Designing a Minibinder Against Rhizobium CheD

The target is a probable chemoreceptor glutamine deamidase, CheD, from Rhizobium, and the sequence used may represent one domain of it. The binding site comprises a strand near the N-terminus, two strands toward the C-terminus, and their adjoining loops.

Target sequence: MTISWKTVPPSEAVEAVRRVVISQGEYYVTKDPSVMISTVLGSCVAACIRDPKAGVGGMNHFVLPTPMGQRAEAGDQSRYGCFLMERLIDQLVARGASPKRMEAKIFGGASSLTCRSTVGERNIEFATEFLTTRGITIVESFVGGALGCRLEYWPVSGKSMATIMNTAVEPPPAKSASGHRR

Starting binder, 71 residues: MTYEEFRQLARDAAKELGLEPLFNSFKNGPRVYVDENGEIVIEQTAFVSMDEETIDEYGKLLAKRYEEALQ

Folding the sequences together gives this model.
Amino acid sequence: MTISWKTVPPSEAVEAVRRVVISQGEYYVTKDPSVMISTVLGSCVAACIRDPKAGVGGMNHFVLPTPMGQRAEAGDQSRYGCFLMERLIDQLVARGASPKRMEAKIFGGASSLTCRSTVGERNIEFATEFLTTRGITIVESFVGGALGCRLEYWPVSGKSMATIMNTAVEPPPAKSASGHRR
Amino acid sequence: MTYEEFRQLARDAAKELGLEPLFNSFKNGPRVYVDENGEIVIEQTAFVSMDEETIDEYGKLLAKRYEEALQ
């Protein structure tokens, strides 16, 4: 005797948008309400920050650098993370945002059940502490777990959609050599 | 079984599959309940959803755990 189950799908799709894809180490800021920023997250974290009054927002997709395999030195990981987050905030302020009005959402930071990596946890902890110490309210958090997700974020309205995917927590390769300037 | 007991069972099943973020926020999580016909209903939201393979895995596990709890 088997118990049956069914699903109810989410609401209808949103209208056509200008899609901007970002990858690890990139960010994007806009005042255009038709722009949606898309990214795929595994152990990386996306920080989505906006000022609703100024009508500006953006997304930063990052991972703290690995201490090995790079020229990263002790302490460089924290400076790299701070640099990326500060660049996002600076670009928001340059477009009229006020740090007192900013709100944030954070996504990602998954850890493979088989890999036992702490990278996702470290990325979540860093993003949370960075935002909290600066008084930026985290209004929504969808972090952790064992599966990756595709994130779609409308920076001006603050709308977000996360789709959990049964993928190996491996983001698509960064393709554009001339992509977004950092 | 009460609604609260079933919700806890649903949360535990999600944890087994590494899906615990689904239940970290009441505003973002799916609504999961048993309807009048005894069928499990998984209502996804526009903010958080599962791809087809993932929701199939979760639904199967939840149904199994619910059946076990009824015995």

Binder residues 40–44 pair through their backbone with the target's S4–V8 strand, while binder residues 47–51 pair with the strand bearing A162 and I164. Each design below makes substitutions in the running best, initially the starting binder, and is compared with it. All structures and effects on binding are computed, and none has been tested by experiment.

1. The first design combines E43L and E67K. Binder E43, in the second strand, rests against target V8, and binder E67, in the third helix, lies against target I3. The pair ranks worse and is dropped. The binder no longer has a reliable modeled position, so the effects of removing one charge and reversing another cannot be separated.

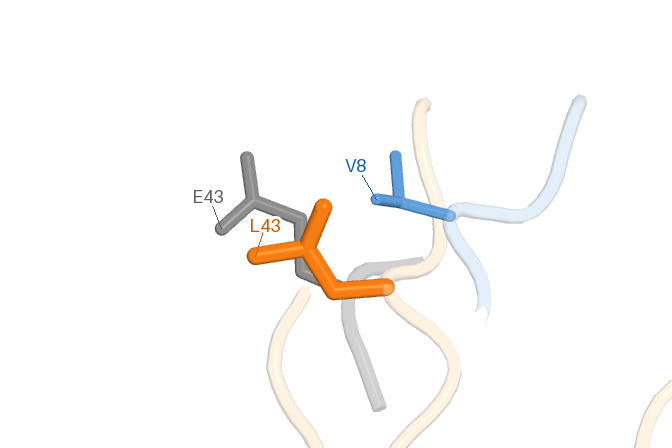
E43L is shown near target V8, with the variant laid onto the earlier design's pose, the old side chain gray, the new one orange and target residues blue. Throughout, dashed lines are the polar contacts of just the one model drawn; the text goes by what most predictions agree on, which may be fewer bonds.

2. T54V alters a threonine in the third helix that only grazes target L147, I164, M165 and N166. The substitution is predicted to improve binding and enters the running best. Valine fits against all of these residues, probably because replacing a hydroxyl with a methyl suits the largely nonpolar patch. Elsewhere, binder D51 gains a salt bridge to target R150, and binder L19 loses contact with target L147.

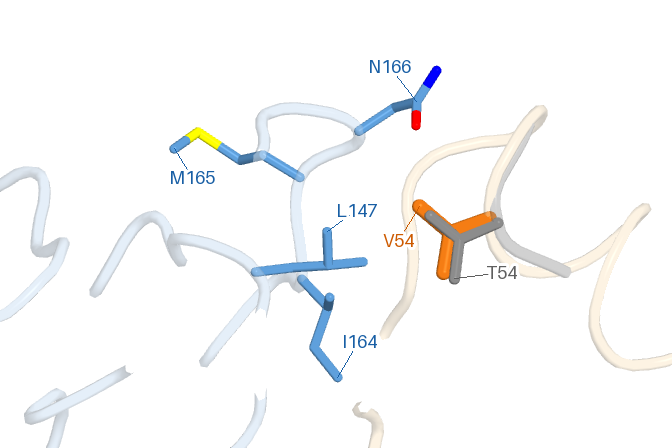
T54V is shown with target L147, I164, M165 and N166.

3. L19I and E43Q change a leucine in the second helix that touches target I164 and the glutamate beside target V8. The predicted effect is negative, and neither is kept. Isoleucine reaches both L147 and I164 and glutamine still meets V8, but the salt bridge from binder D51 to target R150 disappears. These contacts do not reveal which substitution is responsible.

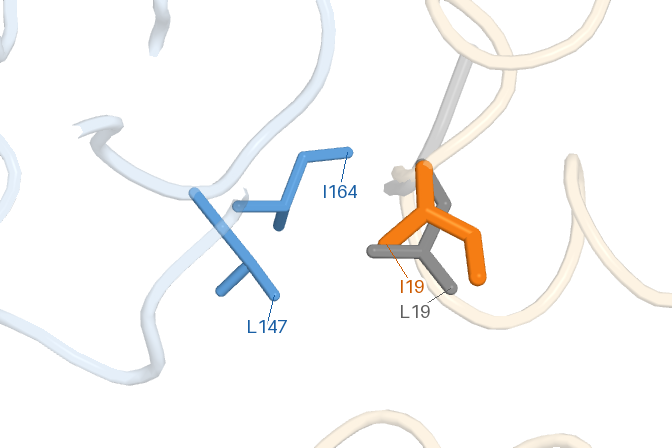
L19I is shown with target L147 and I164.

4. F47M and V48I alter neighboring residues. Binder F47, in a loop, forms a backbone hydrogen bond with target A162, and binder V48, in the third strand, touches target F142. This design ranks better, and both substitutions are carried forward. The same contacts persist. Flexible methionine or the slightly larger isoleucine may fit the surface more closely, but neither is tested alone.

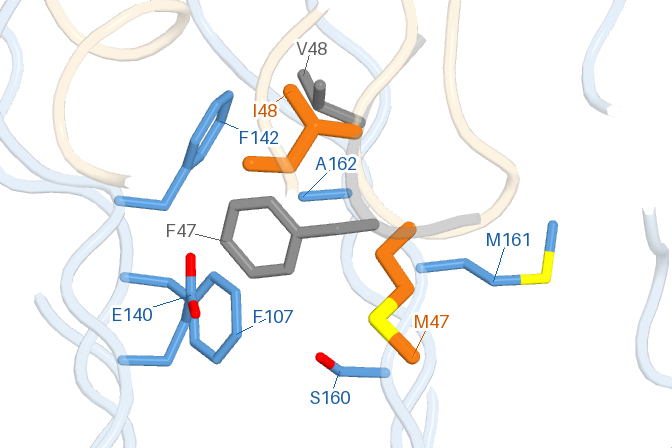
F47M and V48I are shown with target F107, E140, F142, S160, M161 and A162.

5. D51F replaces a loop aspartate that forms a salt bridge with target R150, lies against M165 and makes a backbone hydrogen bond with I164. It is predicted to impair binding severely and is discarded. Phenylalanine keeps the backbone bond and touches T163 and M165, but the salt bridge is gone, and binder E53 no longer rests against target N166. The loop may need a small, polar side chain here.

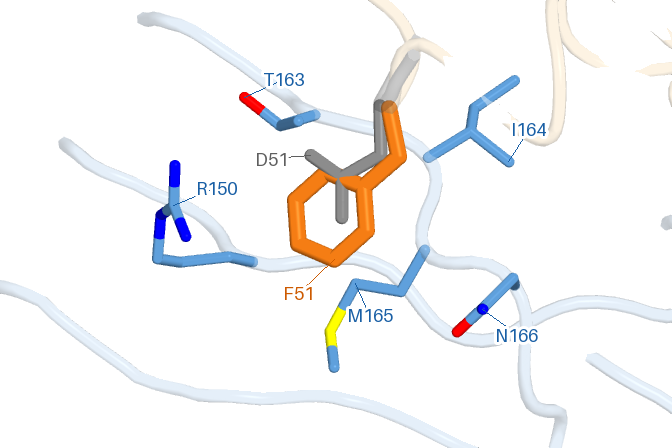
D51F is shown with target R150, T163, I164, M165 and N166.

6. L19K is paired with Q44L. Binder L19 contacts target I164, while binder Q44, in a loop, touches target P10 and bonds to the backbone of V8. The design ranks far worse, leaving the running best unchanged. Its placement on the target is uncertain. A charge beside nonpolar I164 could be costly, as could the loss of the polar side chain where the strand pairing ends.

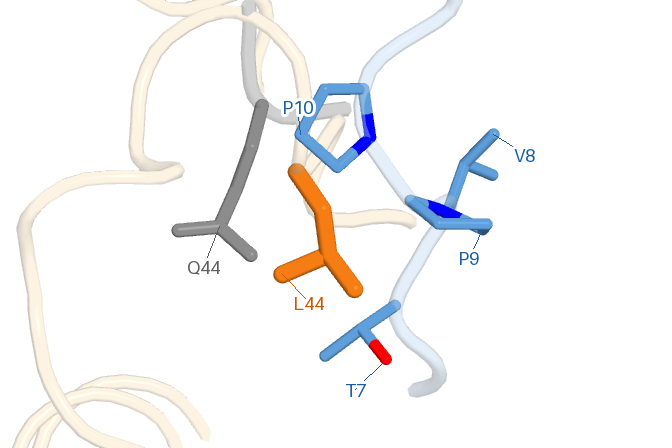
Q44L is shown with target T7, V8, P9 and P10, with the variant laid onto the earlier design's pose.

7. G18A and E43F change a loop glycine, whose backbone bonds to target A146, and the glutamate next to target V8. The predicted effect is strongly negative, so both are set aside. No dependable binding arrangement emerges. Glycine may allow a turn that alanine strains, or the aromatic ring may be unsuitable at position 43.

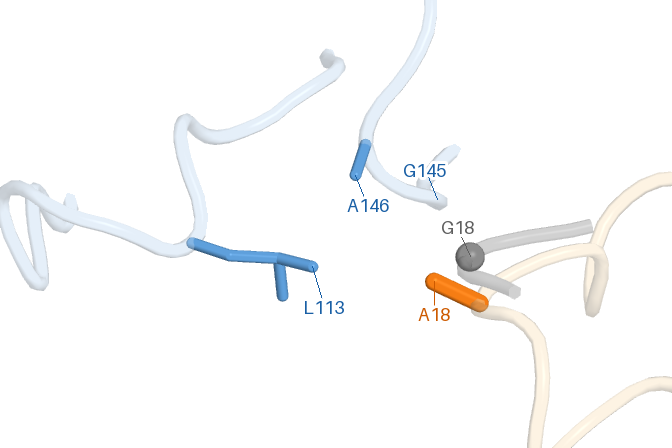
G18A is shown with target L113, G145 and A146.

8. N24M replaces an asparagine in the second helix that forms a hydrogen bond to the backbone of target V143. The design ranks better and becomes the running best. Methionine lies along target S141, F142 and V143, while binder S25 and M47 gain contact with F142 and binder I48 with I164. This broader nonpolar coverage apparently outweighs the lost hydrogen bond and several other losses: binder S49's bond to target T163, M50's contact with I164, and D51's salt bridge to R150. That bridge is thus dispensable in this setting.

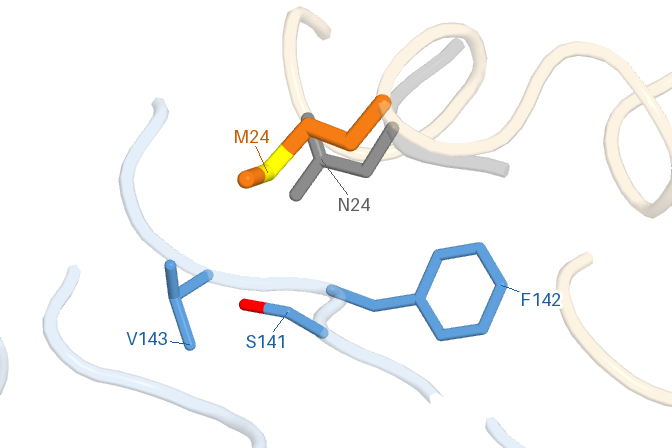
N24M is shown with target S141, F142 and V143.

9. E20Q and N28A alter a glutamate in the second helix that brushes target G145 and a loop asparagine hydrogen-bonded to target E140. Together they are predicted to be helpful, and both are retained. Glutamine remains marginal to the interface, whereas alanine gives up the hydrogen bond and settles against target F142. Further coverage of that ring is a plausible explanation, although removing the charge at position 20 may also contribute.

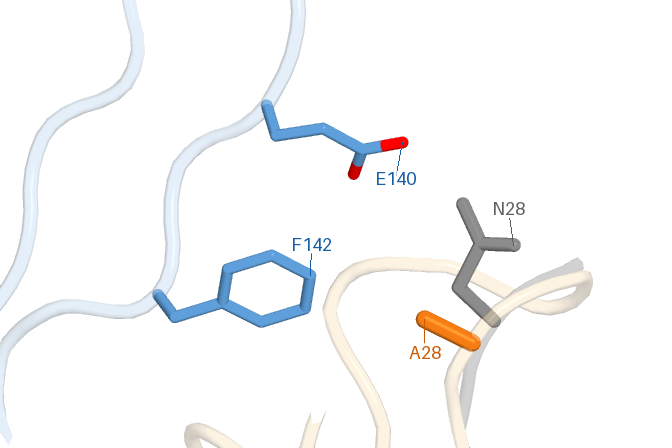
N28A is shown with target E140 and F142.

10. K27Y changes a loop lysine that has no persistent contact with the target. The substitution is predicted to be very harmful and is not kept. Tyrosine finds no steady partner either. Binder S49 and M50 recover their contacts with target T163 and I164, but binder P21 loses F142 and G145, and binder L22 loses I164. The effect is probably indirect, through a shift in the neighboring helix.

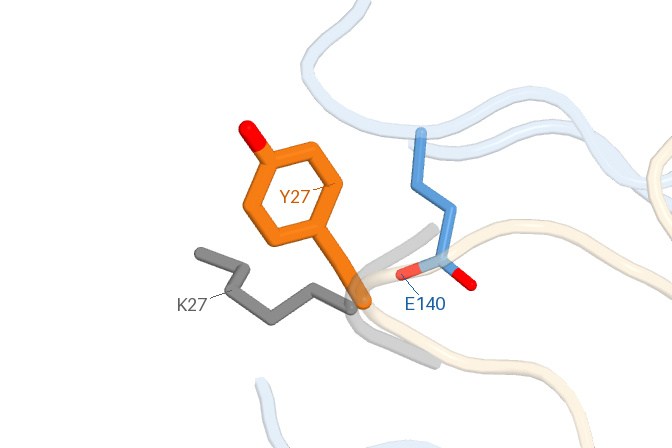
K27Y is shown with target E140.

11. E43N shortens and neutralizes the side chain beside target V8, and I48V trims the one touching target F142 and I164. The combination ranks far worse and is dropped. The complex cannot be modeled with confidence. Valine occupies position 48 in earlier designs that do dock, which casts suspicion on E43N, though the surroundings of position 48 have since changed.

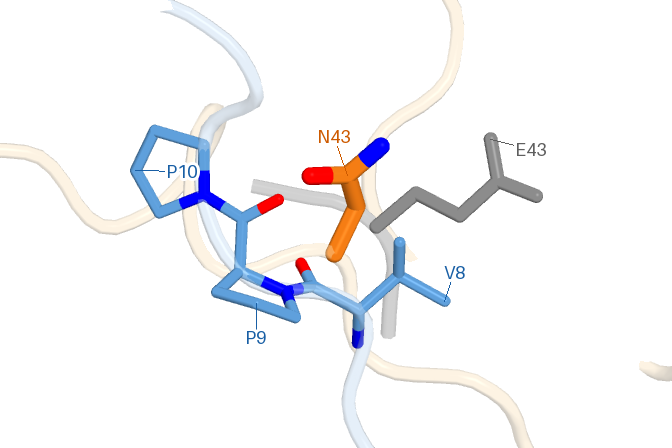
E43N is shown with target V8, P9 and P10, with the variant laid onto the earlier design's pose.

12. A46K and E53M replace a loop alanine touching target E12 and a glutamate in the third helix that rests against target N166 and hydrogen-bonds to it. The predicted effect is negative, and the running best stands. Lysine meets target S11 instead of forming a salt bridge with E12, methionine has no lasting contact, and binder M47 loses target F142. Any of these changes could account for the decline.

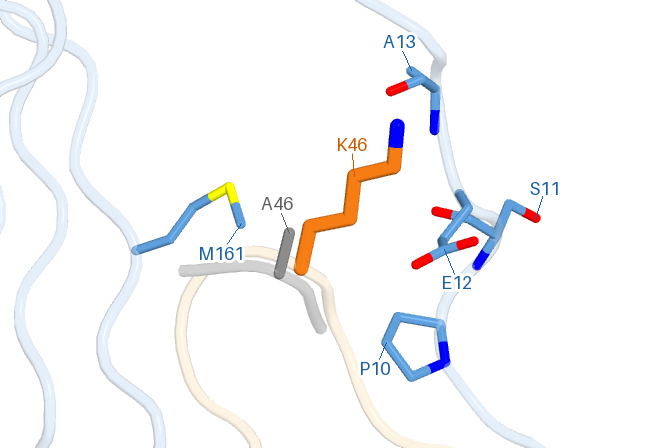
A46K is shown with target P10, S11, E12, A13 and M161.

13. G18Q and D35Q alter the glycine bonded to the backbone of target A146 and an aspartate in the first strand that now only skims target K6. The pair is predicted to impair binding greatly and is discarded. Binder Q18 touches target L113 and A146 but lacks the backbone bond, while Q35 stays peripheral. Binder V41 and S49 gain contacts with target V8 and T163, yet binder M24 loses its hold on S141–V143. As in design 7, replacing glycine may distort the turn before the second helix.

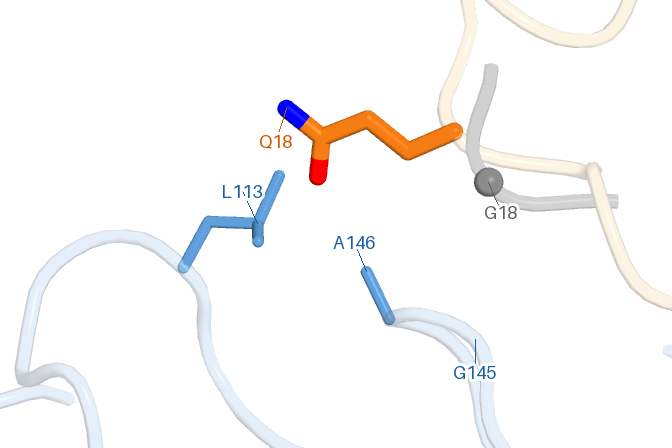
G18Q is shown with target L113, G145 and A146.

14. E39D shortens a glutamate in the second strand that lies along target S4, W5 and K6, with a hydrogen bond to S4 and a salt bridge to K6. The substitution is predicted to be harmless but offers no clear gain, so E39 stays. Aspartate keeps only the bond to S4, and binder K60 gains contact with target W5. Either that compensates, or the lost contacts contribute little.

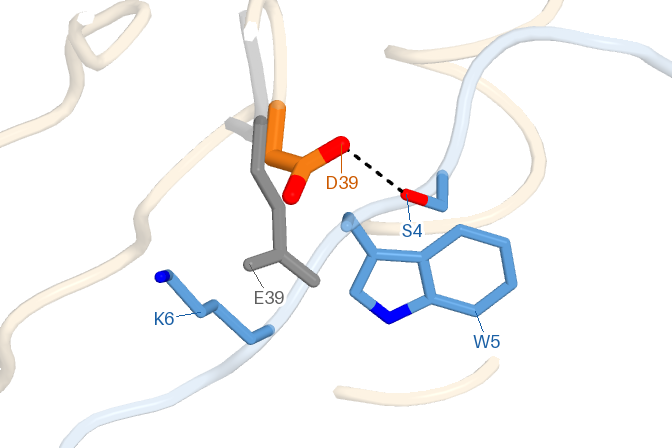
E39D is shown with target S4, W5 and K6.

15. D51W is combined with E57D. Binder D51 touches target M165 and bonds to the backbone of I164, while binder E57, in the third helix, is only just within reach of target N166. The design ranks far worse and is set aside. Tryptophan keeps the backbone bond and spreads over T163, M165 and N166, and D57 has no steady contact. Binder S49 and M50 regain target T163 and I164, but binder P21 and M47 lose F142, and I48 loses I164. With no R150 salt bridge left to lose, this result and design 5 suggest that aromatic bulk at position 51 is itself disruptive, although E57D may share the cost.

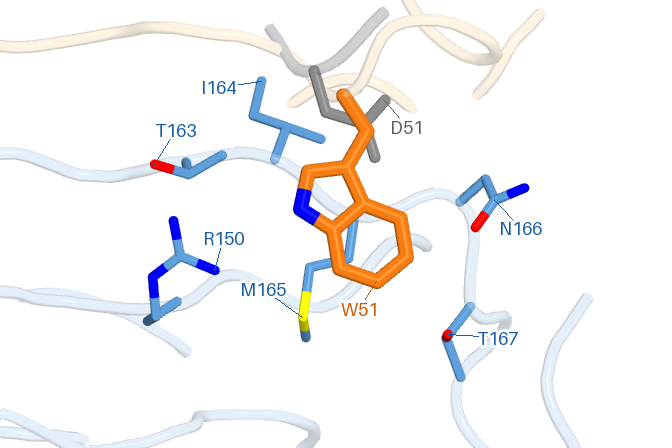
D51W is shown with target R150, T163, I164, M165, N166 and T167.

16. E43M and I48Y change the glutamate against target V8 and the isoleucine against target F142 and I164. The predicted effect is strongly negative, and neither is adopted. The model gives no trustworthy placement for the binder. Tyrosine may crowd the space that isoleucine fills, or losing the glutamate may be unfavorable.

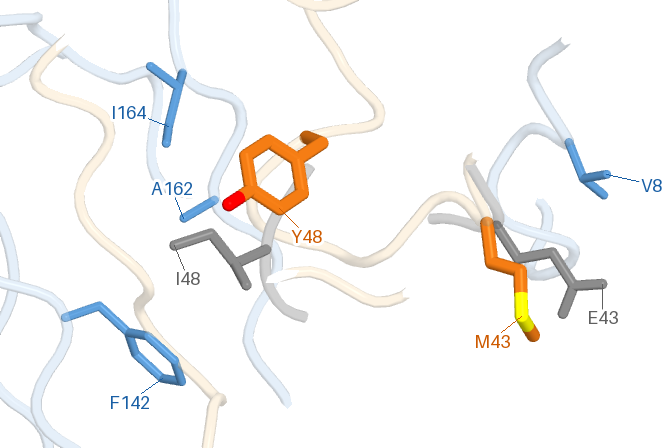
E43M and I48Y are shown with target V8, F142, A162 and I164, with the variant laid onto the earlier design's pose.

The best design overall is design 9, which carries E20Q, N24M, N28A, F47M, V48I and T54V. It ranks far better than the starting binder, and its interface is predicted with confidence.

Final binder: MTYEEFRQLARDAAKELGLQPLFMSFKAGPRVYVDENGEIVIEQTAMISMDEEVIDEYGKLLAKRYEEALQ

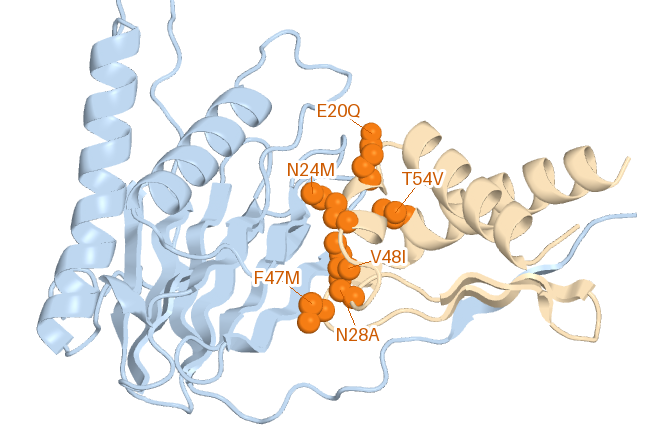
The final complex is shown with the target pale blue, the binder pale orange and the side chains that differ from the start as orange spheres.

Against this target, the predictions favor backbone pairing supported by nonpolar side chains of modest size. Binder I40, I42 and Q44 pair with target S4, K6 and V8, and binder M47, S49 and D51 pair with target A162 and I164. Target F142 is surrounded by binder P21, M24, S25, A28, M47 and I48, while target I164 is covered by L19, L22, I48 and V54. The clearest support is for methionine at 24 and valine at 54, each tested alone. The binder's third helix also covers target I3 through A63, Y66 and E67.

Around these patches, the predictions favor keeping glycine at 18, leucine at 19, glutamate at 43 and a hydrogen-bonding residue at 53, with the caution that each is replaced only alongside another substitution. Position 51 fares better with its small aspartate, and position 39 accepts either acidic residue. Aromatic side chains at 51, tyrosine at 27 and possibly tyrosine at 48 are best avoided, as are substitutions that gain a contact at the edge while loosening the fit around target F142 and I164.